# Tuning a nanobody against a bacterial cysteine methyltransferase

A tryptophan, set in a helix just past a small glycine-rich loop, is the landmark of this site on a bacterial cysteine methyltransferase. The site also takes in an acidic helix, a loop with consecutive prolines and several arginines. The binder is a nanobody (VHH), whose variable loops are called CDR1, CDR2 and CDR3. All the structures and effects on binding described here come from a predictive model, and none is a laboratory measurement.

Target sequence: MTDAALDVDEAVFDAVDRIPPGRVSTYGAIGRLVGVGPRRVARALSRGGGAVAWYRVVRADGTAAEPVRARQMELLATEGVPVRNGRVDLAAVGWSG

Starting nanobody: QVQLVESGGGMVQPGGSLRLSCAASGFTFSSDYMSWVRRAPGKGPEWVSDINRHGSNTYYADSVKGRFTISRDNAKNTLYLQMNSLKPEDTALYYCVKLGLPLSENAASWGQGTQVTVSS

In silico complex, binder last:
Amino acid sequence: MTDAALDVDEAVFDAVDRIPPGRVSTYGAIGRLVGVGPRRVARALSRGGGAVAWYRVVRADGTAAEPVRARQMELLATEGVPVRNGRVDLAAVGWSG
Amino acid sequence: QVQLVESGGGMVQPGGSLRLSCAASGFTFSSDYMSWVRRAPGKGPEWVSDINRHGSNTYYADSVKGRFTISRDNAKNTLYLQMNSLKPEDTALYYCVKLGLPLSENAASWGQGTQVTVSS
């Protein structure tokens, strides 16, 4: 992994660390804070494992982006995030920086 | 194998203090986001506090803010919860929680919990 790739991953991690519990961001919103596209954010979070609260980042429509949908929504519900039909209400709990 | 072992619970009077510990093994503790979650009798899990991998960002539920302090000692693989000004409403089984991998069937790993009982 190049030094530039590590810098982007760590920037994504730092941005996600700032999401308050009970709030939710999107891959696009995190990407705008860091200066990369949403797919690059998703790649960084996939590499991060349990290093950051990855479950607080959802798709723009409020759904999970990966095969962990049910599990992601359970983690969010434990923090008091309202989840309805596998979807988070970003108008209510959205966070963008 | 991930292992999380909570300790430090007990019985205290209202206004008392306790310090909970969670000994972690089977993973790189210093690289992981950690949480405390509690379960009061007859209730579902309630999030209490989070700490990032560096210990630089901490978060608290409104019900405990100003009374509880989360911390970690990455050299000792230990997570802490200092609980001050305890109230009967804090009575619960307290769990140390590690996040699961994003692509894993397991969302989180939980310890067995340590009981905190606050009664006059």

Residues are numbered sequentially along each chain, without an antibody numbering scheme. In the starting model, CDR1 lies against the target's glycine-rich loop, G49 to A53. CDR2 faces the acidic helix around D17 and the prolines P20 and P21, while CDR3 runs past the tryptophan, W54, to R71. Each step mutates the current lead, the best design so far, and is judged against it.

Step 1. L99Y, in CDR3, is predicted to be deleterious. The binder's L99 rests against G50, A53 and Y55 of the target, a backbone-rich, partly nonpolar surface suited to an aliphatic side chain. Tyrosine may be too bulky there, but the variant has no reliable modelled pose in which to check this. The starting design remains the current lead.

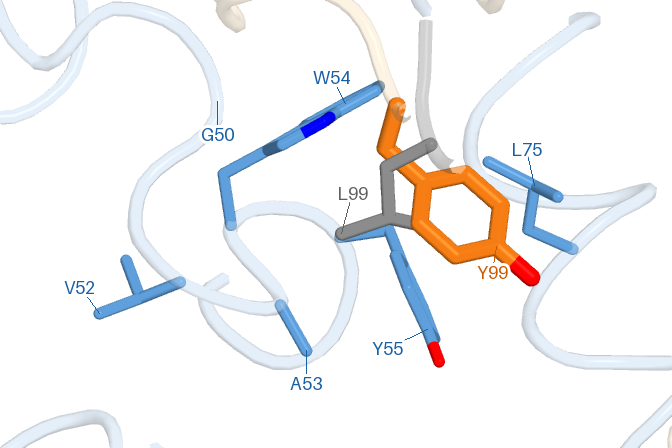
L99Y beside target G50, A53, W54 and Y55, with the old side chain in gray, the new one in orange and target residues in blue. In every panel, a dashed line is a polar contact in that particular model; only those that persist from model to model count as bonds in the text.

Step 2. L99F, at the same position, is inferior by the score. The model cannot place this variant with confidence, so its contacts are unknown. Because phenylalanine lacks tyrosine's hydroxyl, the two results together suggest that the trouble is the large, rigid ring. Leucine stays.

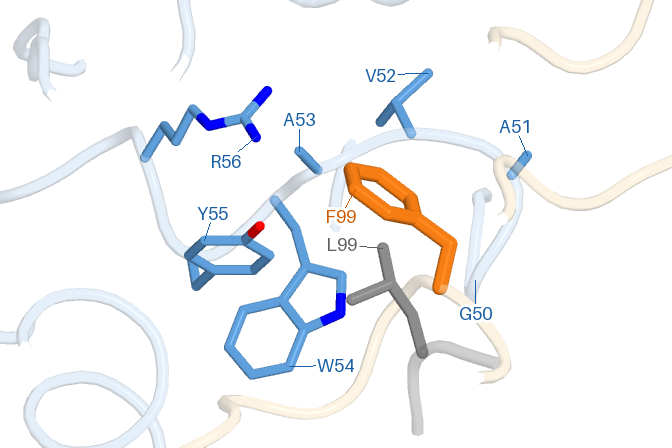
L99F laid onto the earlier design's pose, with target residues G50 through R56.

Step 3. With R53D, in CDR2, predicted affinity falls. The binder's R53 lies against target F13 and forms salt bridges with D14 and D17. The variant's pose is uncertain, but aspartate would bring a negative charge to an already acidic helix, probably replacing attraction with repulsion. The mutation is dropped.

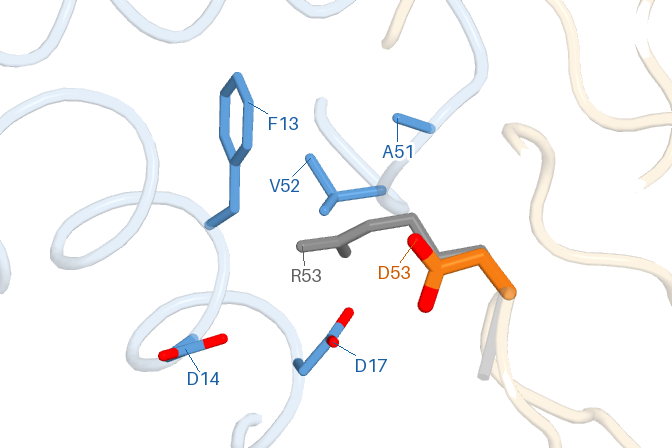
R53D superimposed on the earlier design's pose, near target F13, D14 and D17.

Step 4. The CDR3 pair S104F/A107P is predicted to be deleterious. Both original residues meet target R71, S104 through a backbone hydrogen bond and A107 through packing. A bulky phenylalanine or a backbone-restricting proline could disturb that arrangement, but with simultaneous mutations and no trustworthy pose, neither can be singled out. The starting design is still the current lead.

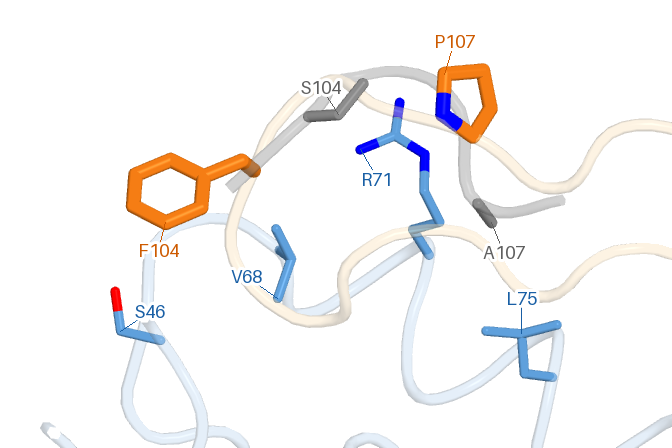
S104F/A107P laid onto the earlier design's pose, with target S46, V68, R71 and L75.

Step 5. With L101G, in CDR3, predicted affinity rises sharply. Leucine packs against target G49, whereas glycine only grazes G49, G50, W54 and R71, and the binder's L99 also loses its contact with target A53. The contacts alone therefore do not explain the gain. Glycine takes little room and allows backbone angles that other residues disfavor, so it may let CDR3 settle against the target with less strain. This variant becomes the current lead.

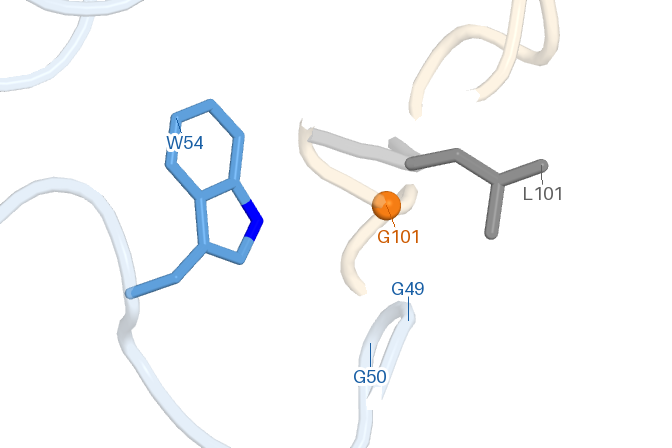
L101G next to target G49, G50 and W54.

Step 6. R53I is far inferior by the score. In the current lead, R53 pairs with target E10 as well as D14 and D17, and still leans on F13. Isoleucine could in principle offer F13 a nonpolar partner, but it cannot form salt bridges, and no dependable pose emerges. Since an uncharged replacement also loses ground, repulsion is unlikely to be the whole story in step 3: arginine's charge and reach appear valuable in themselves. R53 is retained.

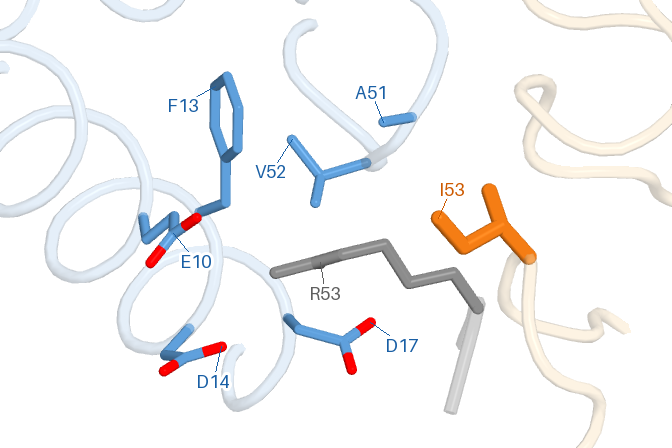
R53I with target E10, F13, D14 and D17.

Step 7. A107Y is predicted to be neutral. Alanine only brushes target R71, while tyrosine lies against R71 and L75 and hydrogen bonds to E74. The binder's P102 also picks up a backbone hydrogen bond to R71. The interface looks richer without ranking any higher, a reminder that added contacts need not bring a net gain. The current lead keeps alanine.

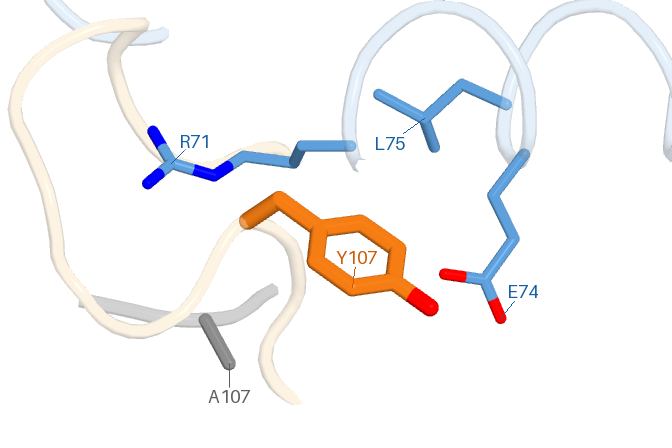
A107Y alongside target R71, E74 and L75.

Step 8. With Y33V, in CDR1, predicted affinity decreases. Y33 makes a backbone-to-backbone hydrogen bond with target G50, covers V52 and A53, and hydrogen bonds to R56. Valine preserves the G50 bond and the V52 contact but reaches neither A53 nor R56. Elsewhere, the binder's N57 loses a hydrogen bond to the backbone of target D17, and new packing by D32 on target G50 and by A107 on target L75 does not make up the difference. Tyrosine's length and polar tip seem useful, and it stays.

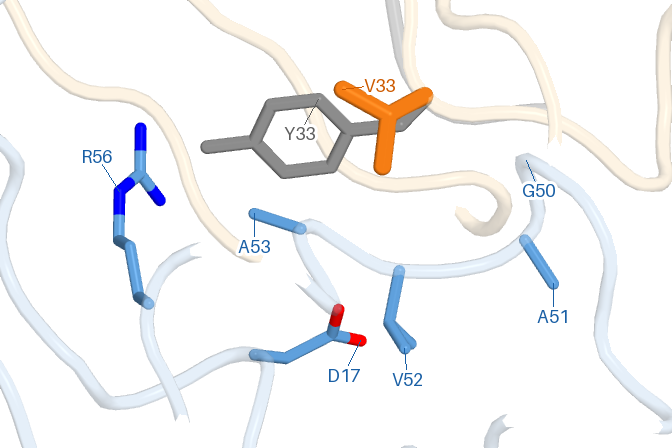
Y33V with target G50, V52, A53 and R56.

Step 9. D32N, also in CDR1, is predicted to be beneficial. Aspartate makes only glancing contact with target G50 and A51, whereas asparagine packs against G50 and hydrogen bonds to its backbone. The side chains are similar in size, but an amide can donate a hydrogen bond to a backbone carbonyl and a carboxylate cannot, which plausibly explains the gain. In CDR3, P102 adds a backbone hydrogen bond to target R71, and A107 meets target L75. N32 joins G101 in the current lead.

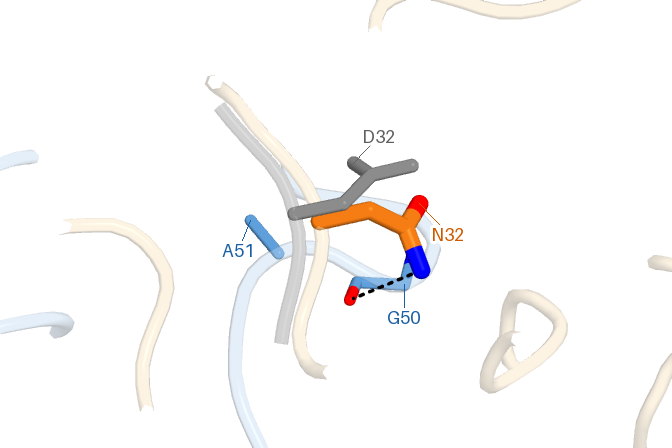
D32N beside target G50 and A51.

Step 10. With G101L, predicted affinity falls steeply. The restored leucine packs against target G49, and the binder's L99 regains target A53, but the P102 bond to target R71 and the A107 contact with target L75 disappear. This mirrors step 5 and supports the idea that leucine here pushes CDR3 into a less favorable arrangement. Glycine is kept.

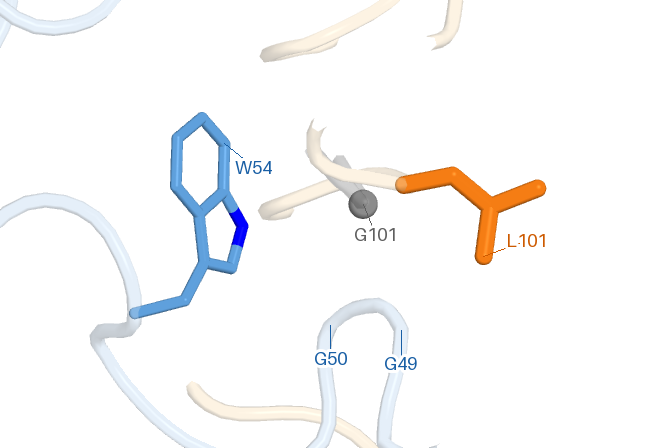
G101L near target G49, G50 and W54.

Step 11. N57H/L103D, spanning CDR2 and CDR3, is superior by the score. N57 scarcely reaches target D17, while histidine lies against both D17 and R18. L103 only skims target S46 and R71, while aspartate hydrogen bonds to S46. Each change makes chemical sense, with a polar ring meeting charged side chains and a carboxylate meeting a serine, but their contributions cannot be separated. Both are carried forward with N32 and G101.

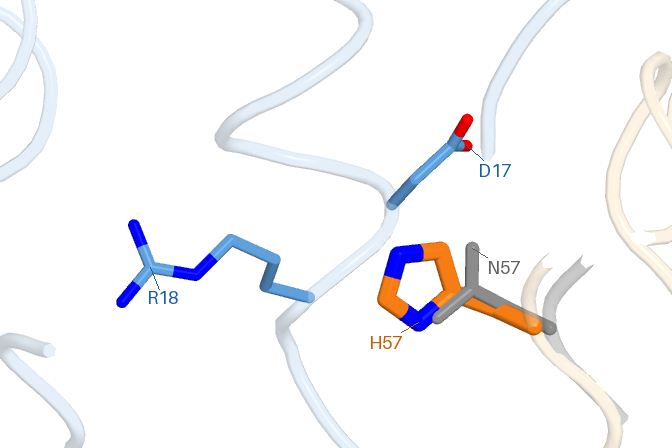
N57H with target D17 and R18.

Step 12. Y33S is predicted to be strongly deleterious. Serine keeps the backbone bond to target G50 and adds hydrogen bonds to the backbone of G50 and A51, yet it gives up the packing on V52 and A53 and the bond to R56. Valine, which still touches V52, costs less in step 8, although against an earlier lead. Together the results suggest that extra hydrogen bonds cannot replace nonpolar cover of this loop. Y33 remains.

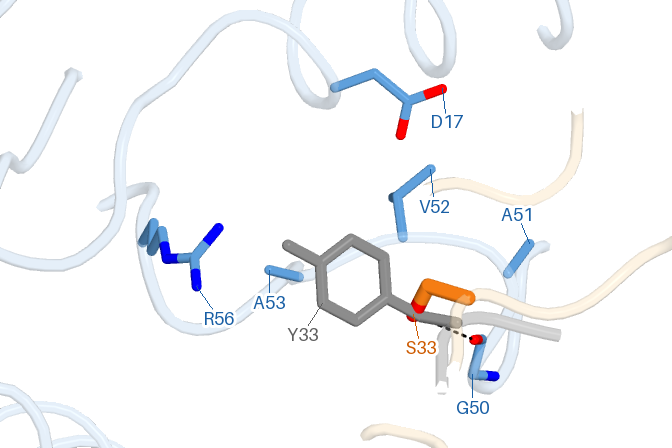
Y33S with target residues G50 through A53 and R56.

Step 13. With Y59E, in CDR2, predicted affinity decreases greatly. Y59 lies across target P20 and P21 and hydrogen bonds to the backbone of D17, while glutamate retains only the P21 contact. Aromatic rings pair well with prolines, and a carboxylate is probably unwelcome so near the acidic helix. The losses also spread: the binder's H57 lets go of target R18, and S104 and A107 lose their hold on target R71. The current lead is unchanged.

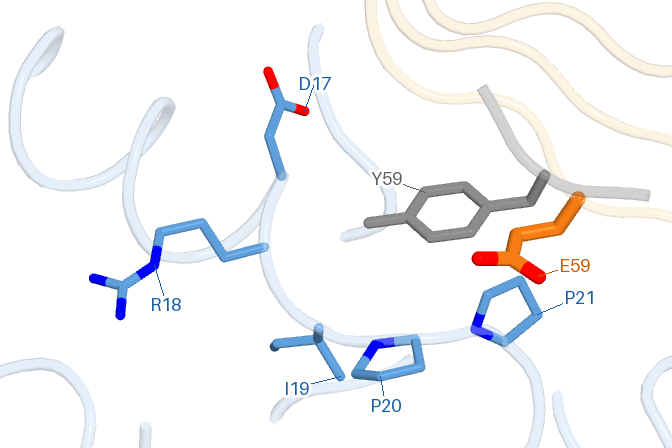
Y59E beside target residues D17 through P21.

Step 14. H57K/A107R leaves predicted affinity about the same. Lysine trades histidine's packing on target D17 and R18 for a faint touch on D17. Arginine packs against target R71, as alanine does, but brings like charges together, and the binder's S104 loses its backbone bond to R71. These apparent losses do not explain the even result. Both positions may be tolerant, or the mutations may offset each other, and neither is adopted.

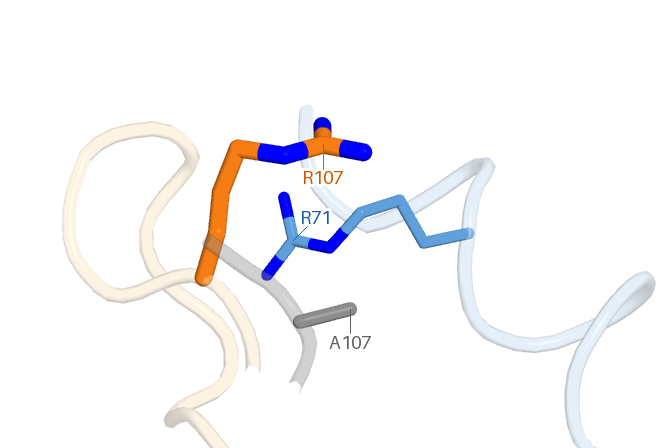
A107R next to target R71.

Step 15. A107M is predicted to be neutral. Methionine maintains the packing against target R71 and extends to L75, a natural partner for a nonpolar side chain. As with tyrosine in step 7, covering more of this patch brings no clear advantage, so alanine stays.

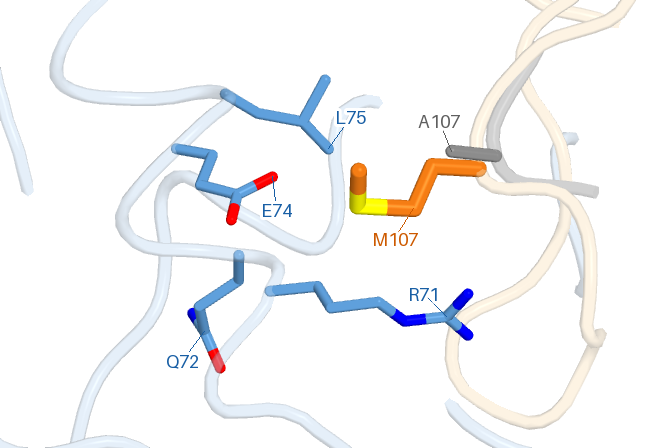
A107M with target R71, Q72, E74 and L75.

Step 16. G101L, now in a lead that carries H57 and D103, is far inferior by the score. Like the glycine it replaces, leucine makes only marginal contact with target G49 and W54. The binder's L99 gains packing on target A53 and W54, while N32 loses its packing on target G50 and H57 its packing on target R18. The lost contacts differ from those in step 10, so the repeated penalty more likely reflects the overall fit of the loop than any one interaction. G101 is retained.

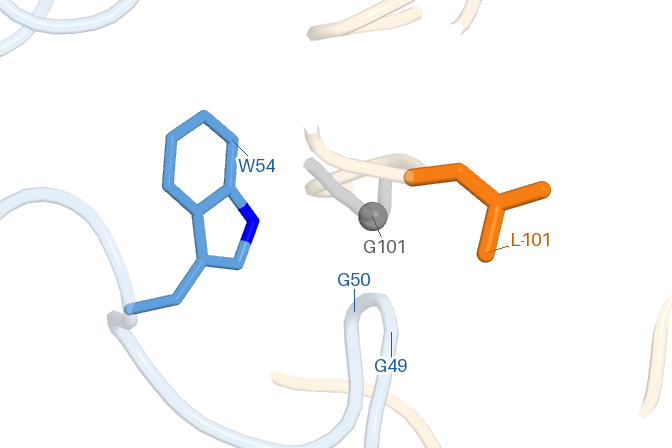
G101L shown with target G49, G50 and W54.

The best design overall is the lead from step 11, which differs from the start by D32N/N57H/L101G/L103D. It is far superior to the starting nanobody by the score, and its interface is predicted with confidence.

Final nanobody: QVQLVESGGGMVQPGGSLRLSCAASGFTFSSNYMSWVRRAPGKGPEWVSDINRHGSHTYYADSVKGRFTISRDNAKNTLYLQMNSLKPEDTALYYCVKLGGPDSENAASWGQGTQVTVSS

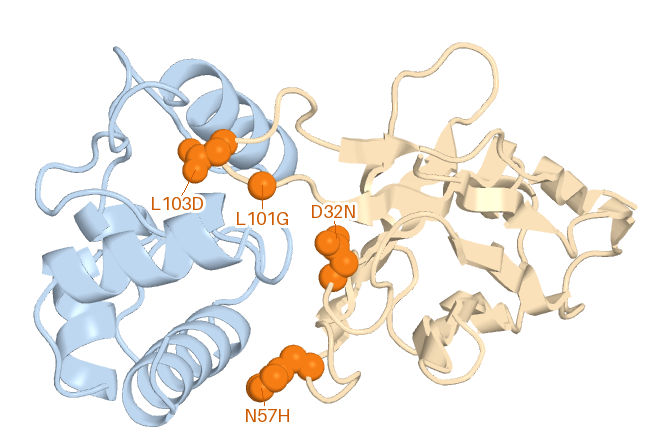
The whole final complex, with the target in pale blue, the binder in pale orange and the side chains that differ from the start as orange spheres.

Along the target's acidic helix and proline loop, the predictions favor a long, positive side chain at binder position 53, where arginine meets E10, D14 and D17, and a tyrosine at 59 to cover P20 and P21. At the glycine-rich loop and W54, they favor tyrosine at 33, a neutral amide at 32, leucine at 99 and, most clearly among the changes kept, glycine at 101. The binder's H57 and D103 are favored as a pair, while position 107 accepts tyrosine or methionine without benefit. Its W47, D50, N52, G100 and P102 also contact the target in the model, but no step tests them.

The predictions argue against acidic residues at 53 or 59, isoleucine at 53, aromatic rings at 99, small side chains at 33, leucine at 101 and the combination S104F/A107P. Overall they favor a binder that answers the acidic helix with positive charge, lays tyrosines over the target's loops and keeps CDR3 slim where it passes G49 and W54.